A surface that mixes charged side chains, exposed loop backbone and small hydrophobic patches poses a difficult chemical problem: a binder must fit its shape while compensating each polar group it strips of water. Here such a surface belongs to a tetratricopeptide repeat protein, and the binder is a nanobody. All structures and changes in binding described below come from calculation, not from experiment.

Target sequence: MPANEREGTLKSLAGEAEQLAEQHSDEADVLVWQGIILASYARERGGLGALGTAGDARDALEKAIEIDPQGLNGSAYVTLGALYDRAPGRPLGFGNSDTAERMFQRALEIRPDGIDVNYYYAAFLKEEGNKQAAREHALRAVNGTARDNRQASDEALRRDAEALHNQL

Starting nanobody: EVQLVESGGGLVKPGGSLRLSCAASGFTISNTPTAWFRQAPGKEREFVSKIRQSGETYYADSVKGRFTISRDNAKNSLYLQMNSLRAEDTAVYYCARKDNLGFTRTYIWGQGTLVTVSS

The two are predicted to dock like this:
Amino acid sequence: MPANEREGTLKSLAGEAEQLAEQHSDEADVLVWQGIILASYARERGGLGALGTAGDARDALEKAIEIDPQGLNGSAYVTLGALYDRAPGRPLGFGNSDTAERMFQRALEIRPDGIDVNYYYAAFLKEEGNKQAAREHALRAVNGTARDNRQASDEALRRDAEALHNQL
Amino acid sequence: EVQLVESGGGLVKPGGSLRLSCAASGFTISNTPTAWFRQAPGKEREFVSKIRQSGETYYADSVKGRFTISRDNAKNSLYLQMNSLRAEDTAVYYCARKDNLGFTRTYIWGQGTLVTVSS
């Protein structure tokens, strides 16, 4: 799917997810999916225009983990970790490496062998300069367990983890 | 305008010590991660040490136990204390500030200060 079609599709999905979350504002799993879709949309948009969308993703995810601290079996924490890692820091944005670390650590407590958890944490560790730990988590992602209901996306992340491991 | 100005480089014998300073302007040093990188002739720039917003510190394996990063928020300055220096530490050292503008993982760099470790 071409990049401009991906962005348009994600924008439409983000709008639908926001409508569903308004109707189901006390359902943690709905808020987690809203946050994941918004984070994906922010990533596809890129640039400074994505900062508002990334903030909305953060807000949805943080509300979700207040309701259910498991955060859809750790998915909320992986996504929050990536958001805090990649967003600009103060005063422009909300990015914070200490917060990103805490989110990834919580996700690891919930799913220590998750492909997504270990891949995104490895990417974070690489940027931090901790090459040895990044290699270890990239390998754990390569050998990780795909979620039954997320197999296509998790196998794609496994391929990304293999590429990352080869670079380290 | 964001600026990072390194100082304190020089010639030092193996086993010696040196302290690098980085004066930051145009931003508050505690609001973003800041780091030291180095580049030896003919090599890629490599990570040396980082200090996060909280003050938590991280080091490359090759410098752990020998180098100490610190910052002084009142002076808006970053420091690198380098002890037990080795010839392999010879490089231009750069002060850097993490910049995630546009969600890209980039750094804003100083001009660098040369450290030469030689007998």

Residues are numbered sequentially along each chain, not by an antibody scheme. Each mutant is compared with the baseline, the best design up to that point.

## Mutant 1: G102R

G102R, in CDR3, is predicted to be deleterious. A long, cationic side chain replaces flexible glycine, but neither the starting nanobody nor the mutant can be placed reliably on the target, so contacts cannot explain the result.

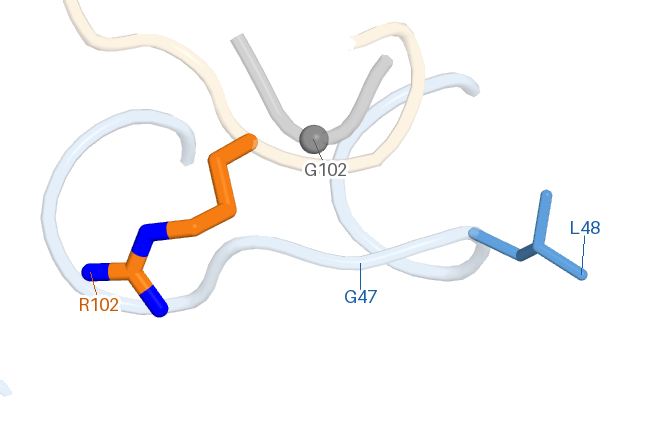
G102R is shown with target Gly47 and Leu48, the old side chain in gray, the new one in orange and target residues in blue. Dashes in these pictures mark polar contacts in a single prediction; a bond that most other predictions lack is treated as absent in the text.

## Mutant 2: S54N

The CDR2 substitution S54N is disfavored by the calculation. It exchanges a small hydroxyl for a larger amide. The binding geometry remains uncertain, leaving the cause open, and the starting design stays the baseline.

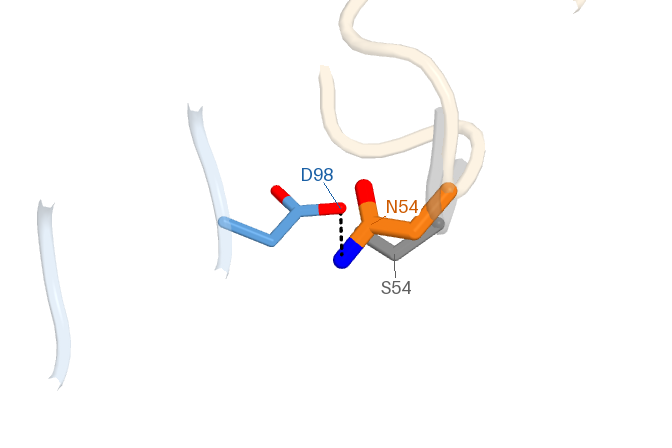
S54N is shown with target Asp98.

## Mutant 3: Q53E

Q53E, also in CDR2, is expected to enhance affinity and becomes the baseline. The complex now has a well-defined geometry, in which Glu53 rests against target Asn96 and Ser97 and hydrogen bonds to the Ser97 backbone. A carboxylate is a stronger acceptor than an amide, which may outweigh repulsion from target Asp98 nearby.

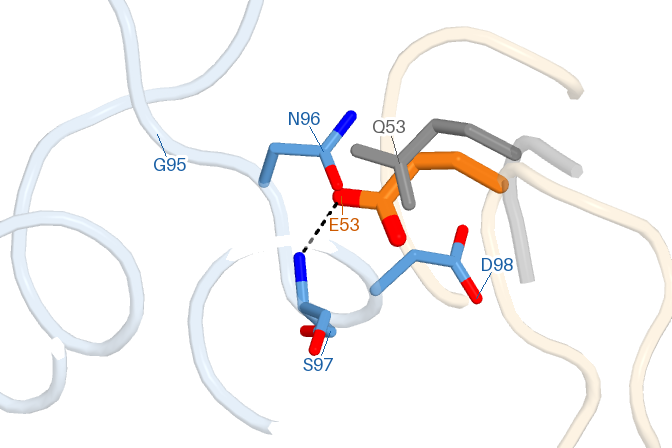
Q53E is shown with target Asn96, Ser97 and Asp98.

## Mutant 4: F103M

With F103M in CDR3, the nanobody is predicted to bind better. Phe103 lies against target Ala50, Leu51, Ala54, Arg86, Ala87 and Pro88, a largely nonpolar patch. Methionine keeps all of these but Pro88, while binder Arg52 stops packing against target Glu101. The advantage may therefore lie in fit, a flexible chain adapting better than a rigid ring. Met103 is carried forward.

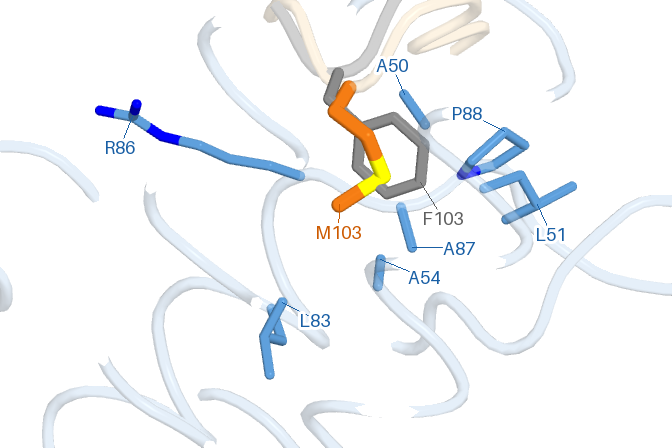
F103M is shown with target Ala50, Leu51, Ala54, Arg86, Ala87 and Pro88.

## Mutant 5: N100W

N100W, in CDR3, is predicted to be strongly deleterious. Asn100 hydrogen bonds to the backbone of target Asp85 and Arg86 and leans on Arg86, whereas the mutant has no dependable placement. The indole is probably too bulky here and cannot reproduce the bonding of the compact amide.

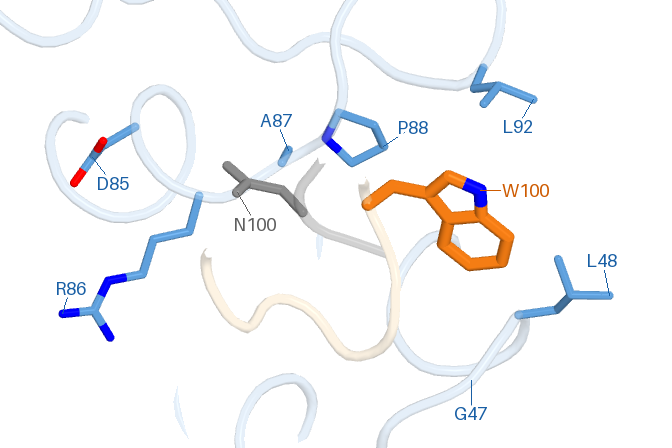
N100W is shown with target Asp85, Arg86, Ala87 and Pro88.

## Mutant 6: T32Y

In CDR1, T32Y is expected to reduce affinity. Thr32 makes no persistent contact, while tyrosine reaches target Pro88 and Gly89 and hydrogen bonds to the Gly89 backbone. Elsewhere, binder Tyr107 gains a hydrogen bond to the backbone of target Glu127, but binder Met103 loses target Ala50. That loss may contribute, although the contacts give no clear explanation. Added contacts do not guarantee a better design.

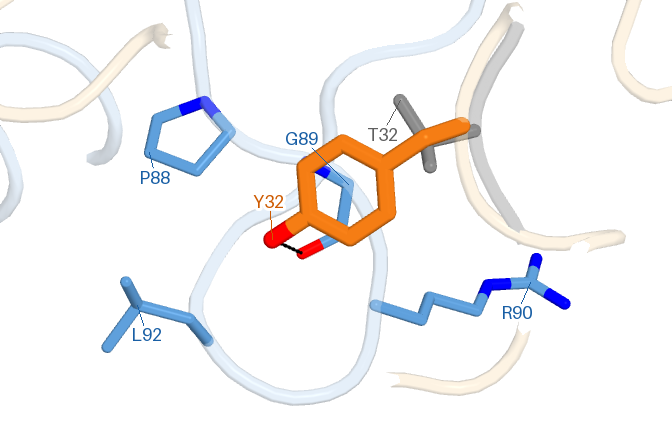
T32Y is shown with target Pro88, Gly89 and Arg90.

## Mutant 7: M103D

M103D is heavily disfavored by the calculation. Met103 covers the patch around target Ala50, Leu51 and Ala54, and with aspartate the complex is no longer well defined. A short, charged side chain would be costly to desolvate against this surface, unlike either methionine or phenylalanine.

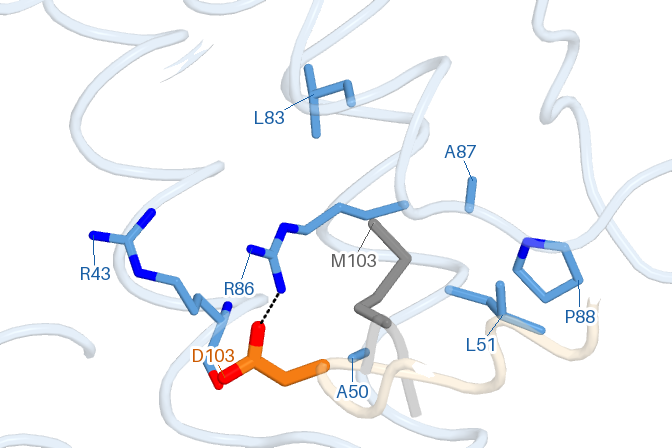
M103D is shown with target Ala50, Leu51, Arg86 and Ala87.

## Mutant 8: E53Y

The E53Y mutant is predicted to bind far worse. It removes the carboxylate that bonds to the backbone of target Ser97, and no reliable geometry remains. Since glutamine also leaves the complex uncertain, the position seems to need something more specific than a polar group, plausibly a strong acceptor with the reach of glutamate.

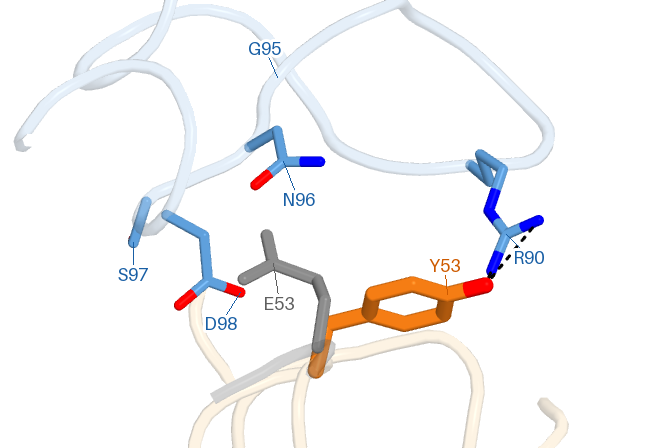
E53Y is shown with target Asn96, Ser97 and Asp98.

## Mutant 9: T32V/Y58L

T32V/Y58L, which alters CDR1 and CDR2, is predicted to be beneficial, and both substitutions join the baseline. Val32 meets target Gly89, where threonine has no steady partner. Leu58 packs against target Glu128, which tyrosine only grazes. Closer packing may compensate for a lost salt bridge between binder Arg52 and target Asp98, but neither substitution can be credited alone.

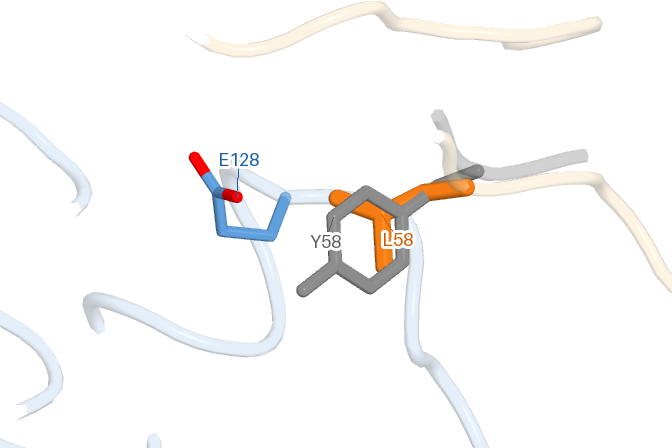
Y58L is shown with target Glu128.

## Mutant 10: G102L

G102L is expected to reduce affinity sharply. Leucine, like glycine, only brushes target Gly47, while binder Met103 loses its packing against target Ala50 and binder Arg105 its packing against target Arg86. Together with G102R, this suggests that a large side chain here, charged or not, disturbs the conformation of CDR3.

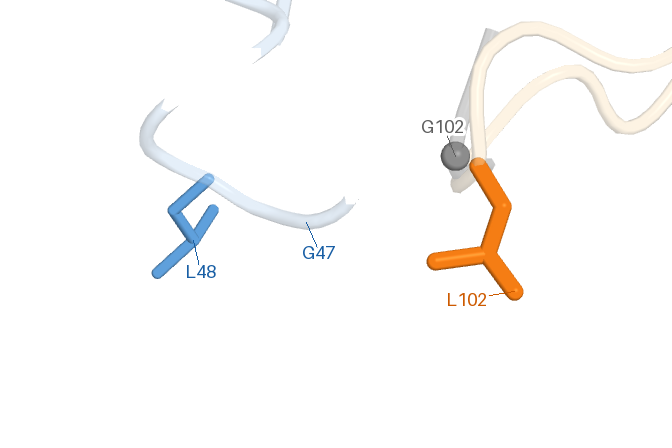
G102L is shown with target Gly47 and Leu48.

## Mutant 11: Y107K

The CDR3 substitution Y107K is favored by the calculation and is retained. Tyr107 lies against target Glu127 and hydrogen bonds to it, whereas lysine forms a salt bridge. Binder Lys98 gains a hydrogen bond to the backbone of target Ala87, giving up a salt bridge to target Asp85 and a hydrogen bond to target Ser97. Framework Phe47 also leaves target Glu128. Charge pairing with Glu127 is a plausible source of the net gain.

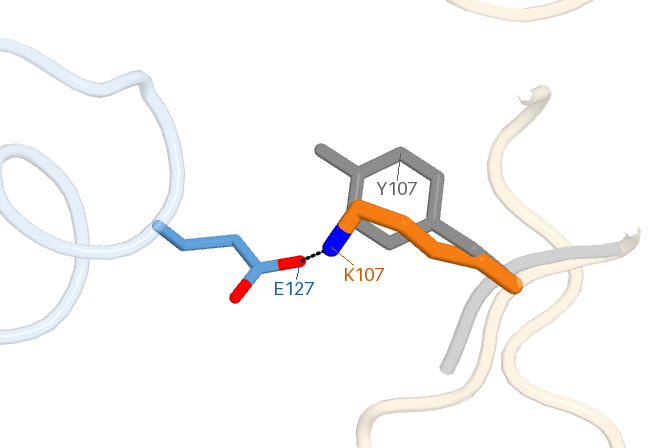
Y107K is shown with target Glu127.

## Mutant 12: V32Y

V32Y is predicted to be neutral, so valine stays. Val32 touches only target Gly89, and tyrosine adds Pro88 and a hydrogen bond to the Gly89 backbone. Binder Lys98 also gains contact with Pro88, but binder Asn100 loses its bond to the backbone of target Asp85. As with T32Y, local gains accompany a loss in CDR3 that may offset them.

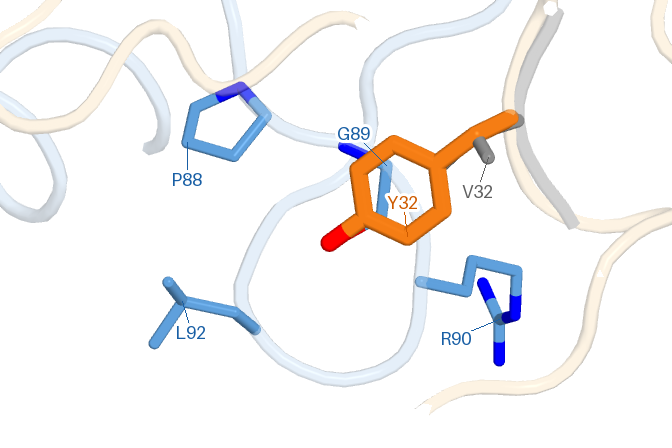
V32Y is shown with target Pro88, Gly89 and Arg90.

## Mutant 13: K98H/R105K

K98H/R105K, within CDR3, is predicted to be highly deleterious. Binder Lys98 hydrogen bonds to the backbone of target Tyr84, Asp85 and Ala87, while histidine merely skims target Glu127. Lys105 preserves arginine's salt bridge to Asp85 and contact with Glu127, but packs against Asp85 in place of target Arg86. Binder Asn31 and Asn100 gain contacts with target Arg90 and Ala87, respectively, and binder Val32 loses target Gly89. Loss of the Lys98 bonds is a reasonable explanation, although the substitutions are not tested separately.

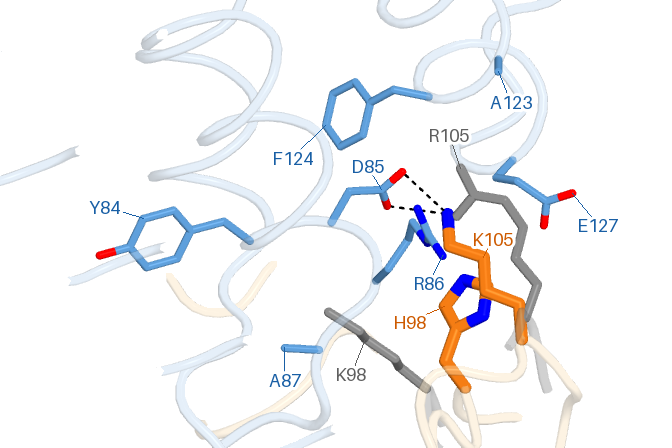
K98H/R105K is shown with target Tyr84, Asp85, Arg86, Ala87 and Glu127.

## Mutant 14: S54G

With S54G, the nanobody is predicted to bind much worse. Ser54 sits against target Asp98 and hydrogen bonds to it through both backbone and hydroxyl. Glycine keeps only the backbone bond, and binder Arg52 also loses its packing against Asp98. Given that asparagine is disfavored too, a small hydroxyl appears well suited to this carboxylate.

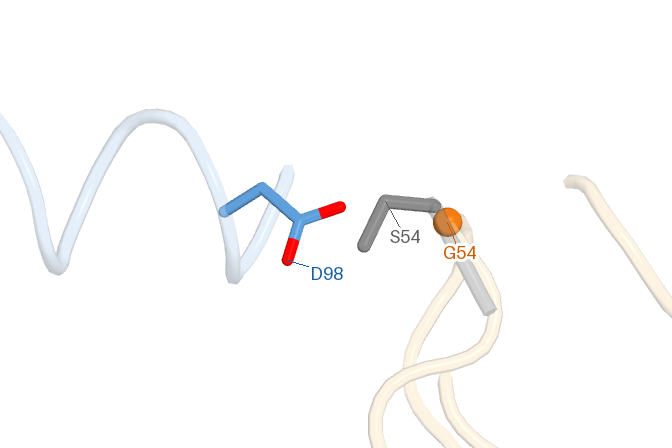
S54G is shown with target Asp98.

## Mutant 15: N31Y

N31Y, in CDR1, is expected to leave affinity about the same, and the baseline stands. Both residues lie against target Arg90 and hydrogen bond to it, which may explain the tolerance, although binder Leu58 loses its packing against target Glu128.

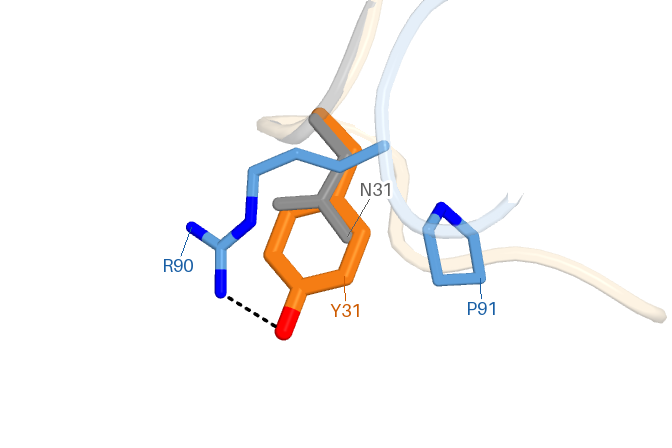
N31Y is shown with target Arg90 and Pro91.

## The resulting interface

The best design carries T32V/Q53E/Y58L/F103M/Y107K. It is predicted to bind far better than the start, with a confidently modelled interface.

Final nanobody: EVQLVESGGGLVKPGGSLRLSCAASGFTISNVPTAWFRQAPGKEREFVSKIRESGETLYADSVKGRFTISRDNAKNSLYLQMNSLRAEDTAVYYCARKDNLGMTRTKIWGQGTLVTVSS

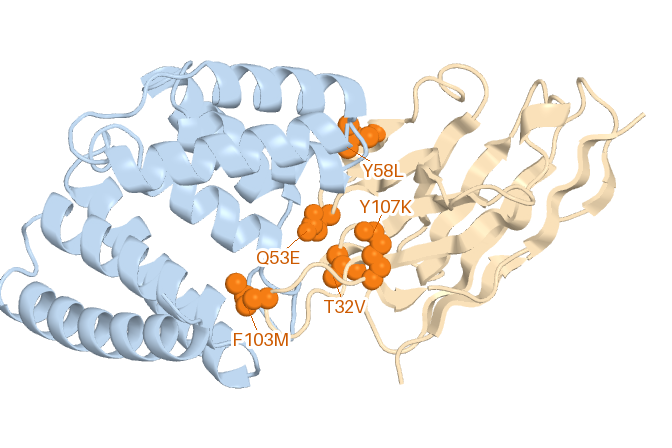
The final complex is shown with the target in pale blue, the binder in pale orange and the side chains that differ from the start as orange spheres.

The predictions favor a binder that satisfies the target's exposed backbone, using Glu53 at target Ser97, and Lys98 and Asn100 along target Tyr84 to Ala87. They also favor a flexible hydrophobic side chain at binder position 103, over the patch around target Leu51, and a small hydroxyl at position 54, facing target Asp98.

Other acidic groups are met with positive charge. Binder Lys107 pairs with target Glu127, and binder Arg105 with target Asp85. Binder Lys50 and Arg52, neither varied here, both pair with target Glu128, and Arg52 also with target Glu101. Binder Val32 and Leu58 are favored as a pair, while position 31 accepts asparagine or tyrosine.

The calculations argue against large side chains at binder positions 100 and 102, aspartate at 103, tyrosine at 53, glycine or asparagine at 54, and the combination K98H/R105K. Tyrosine at 32 adds contacts without predicted benefit, a reminder to weigh each new interaction against what the rest of the interface gives up.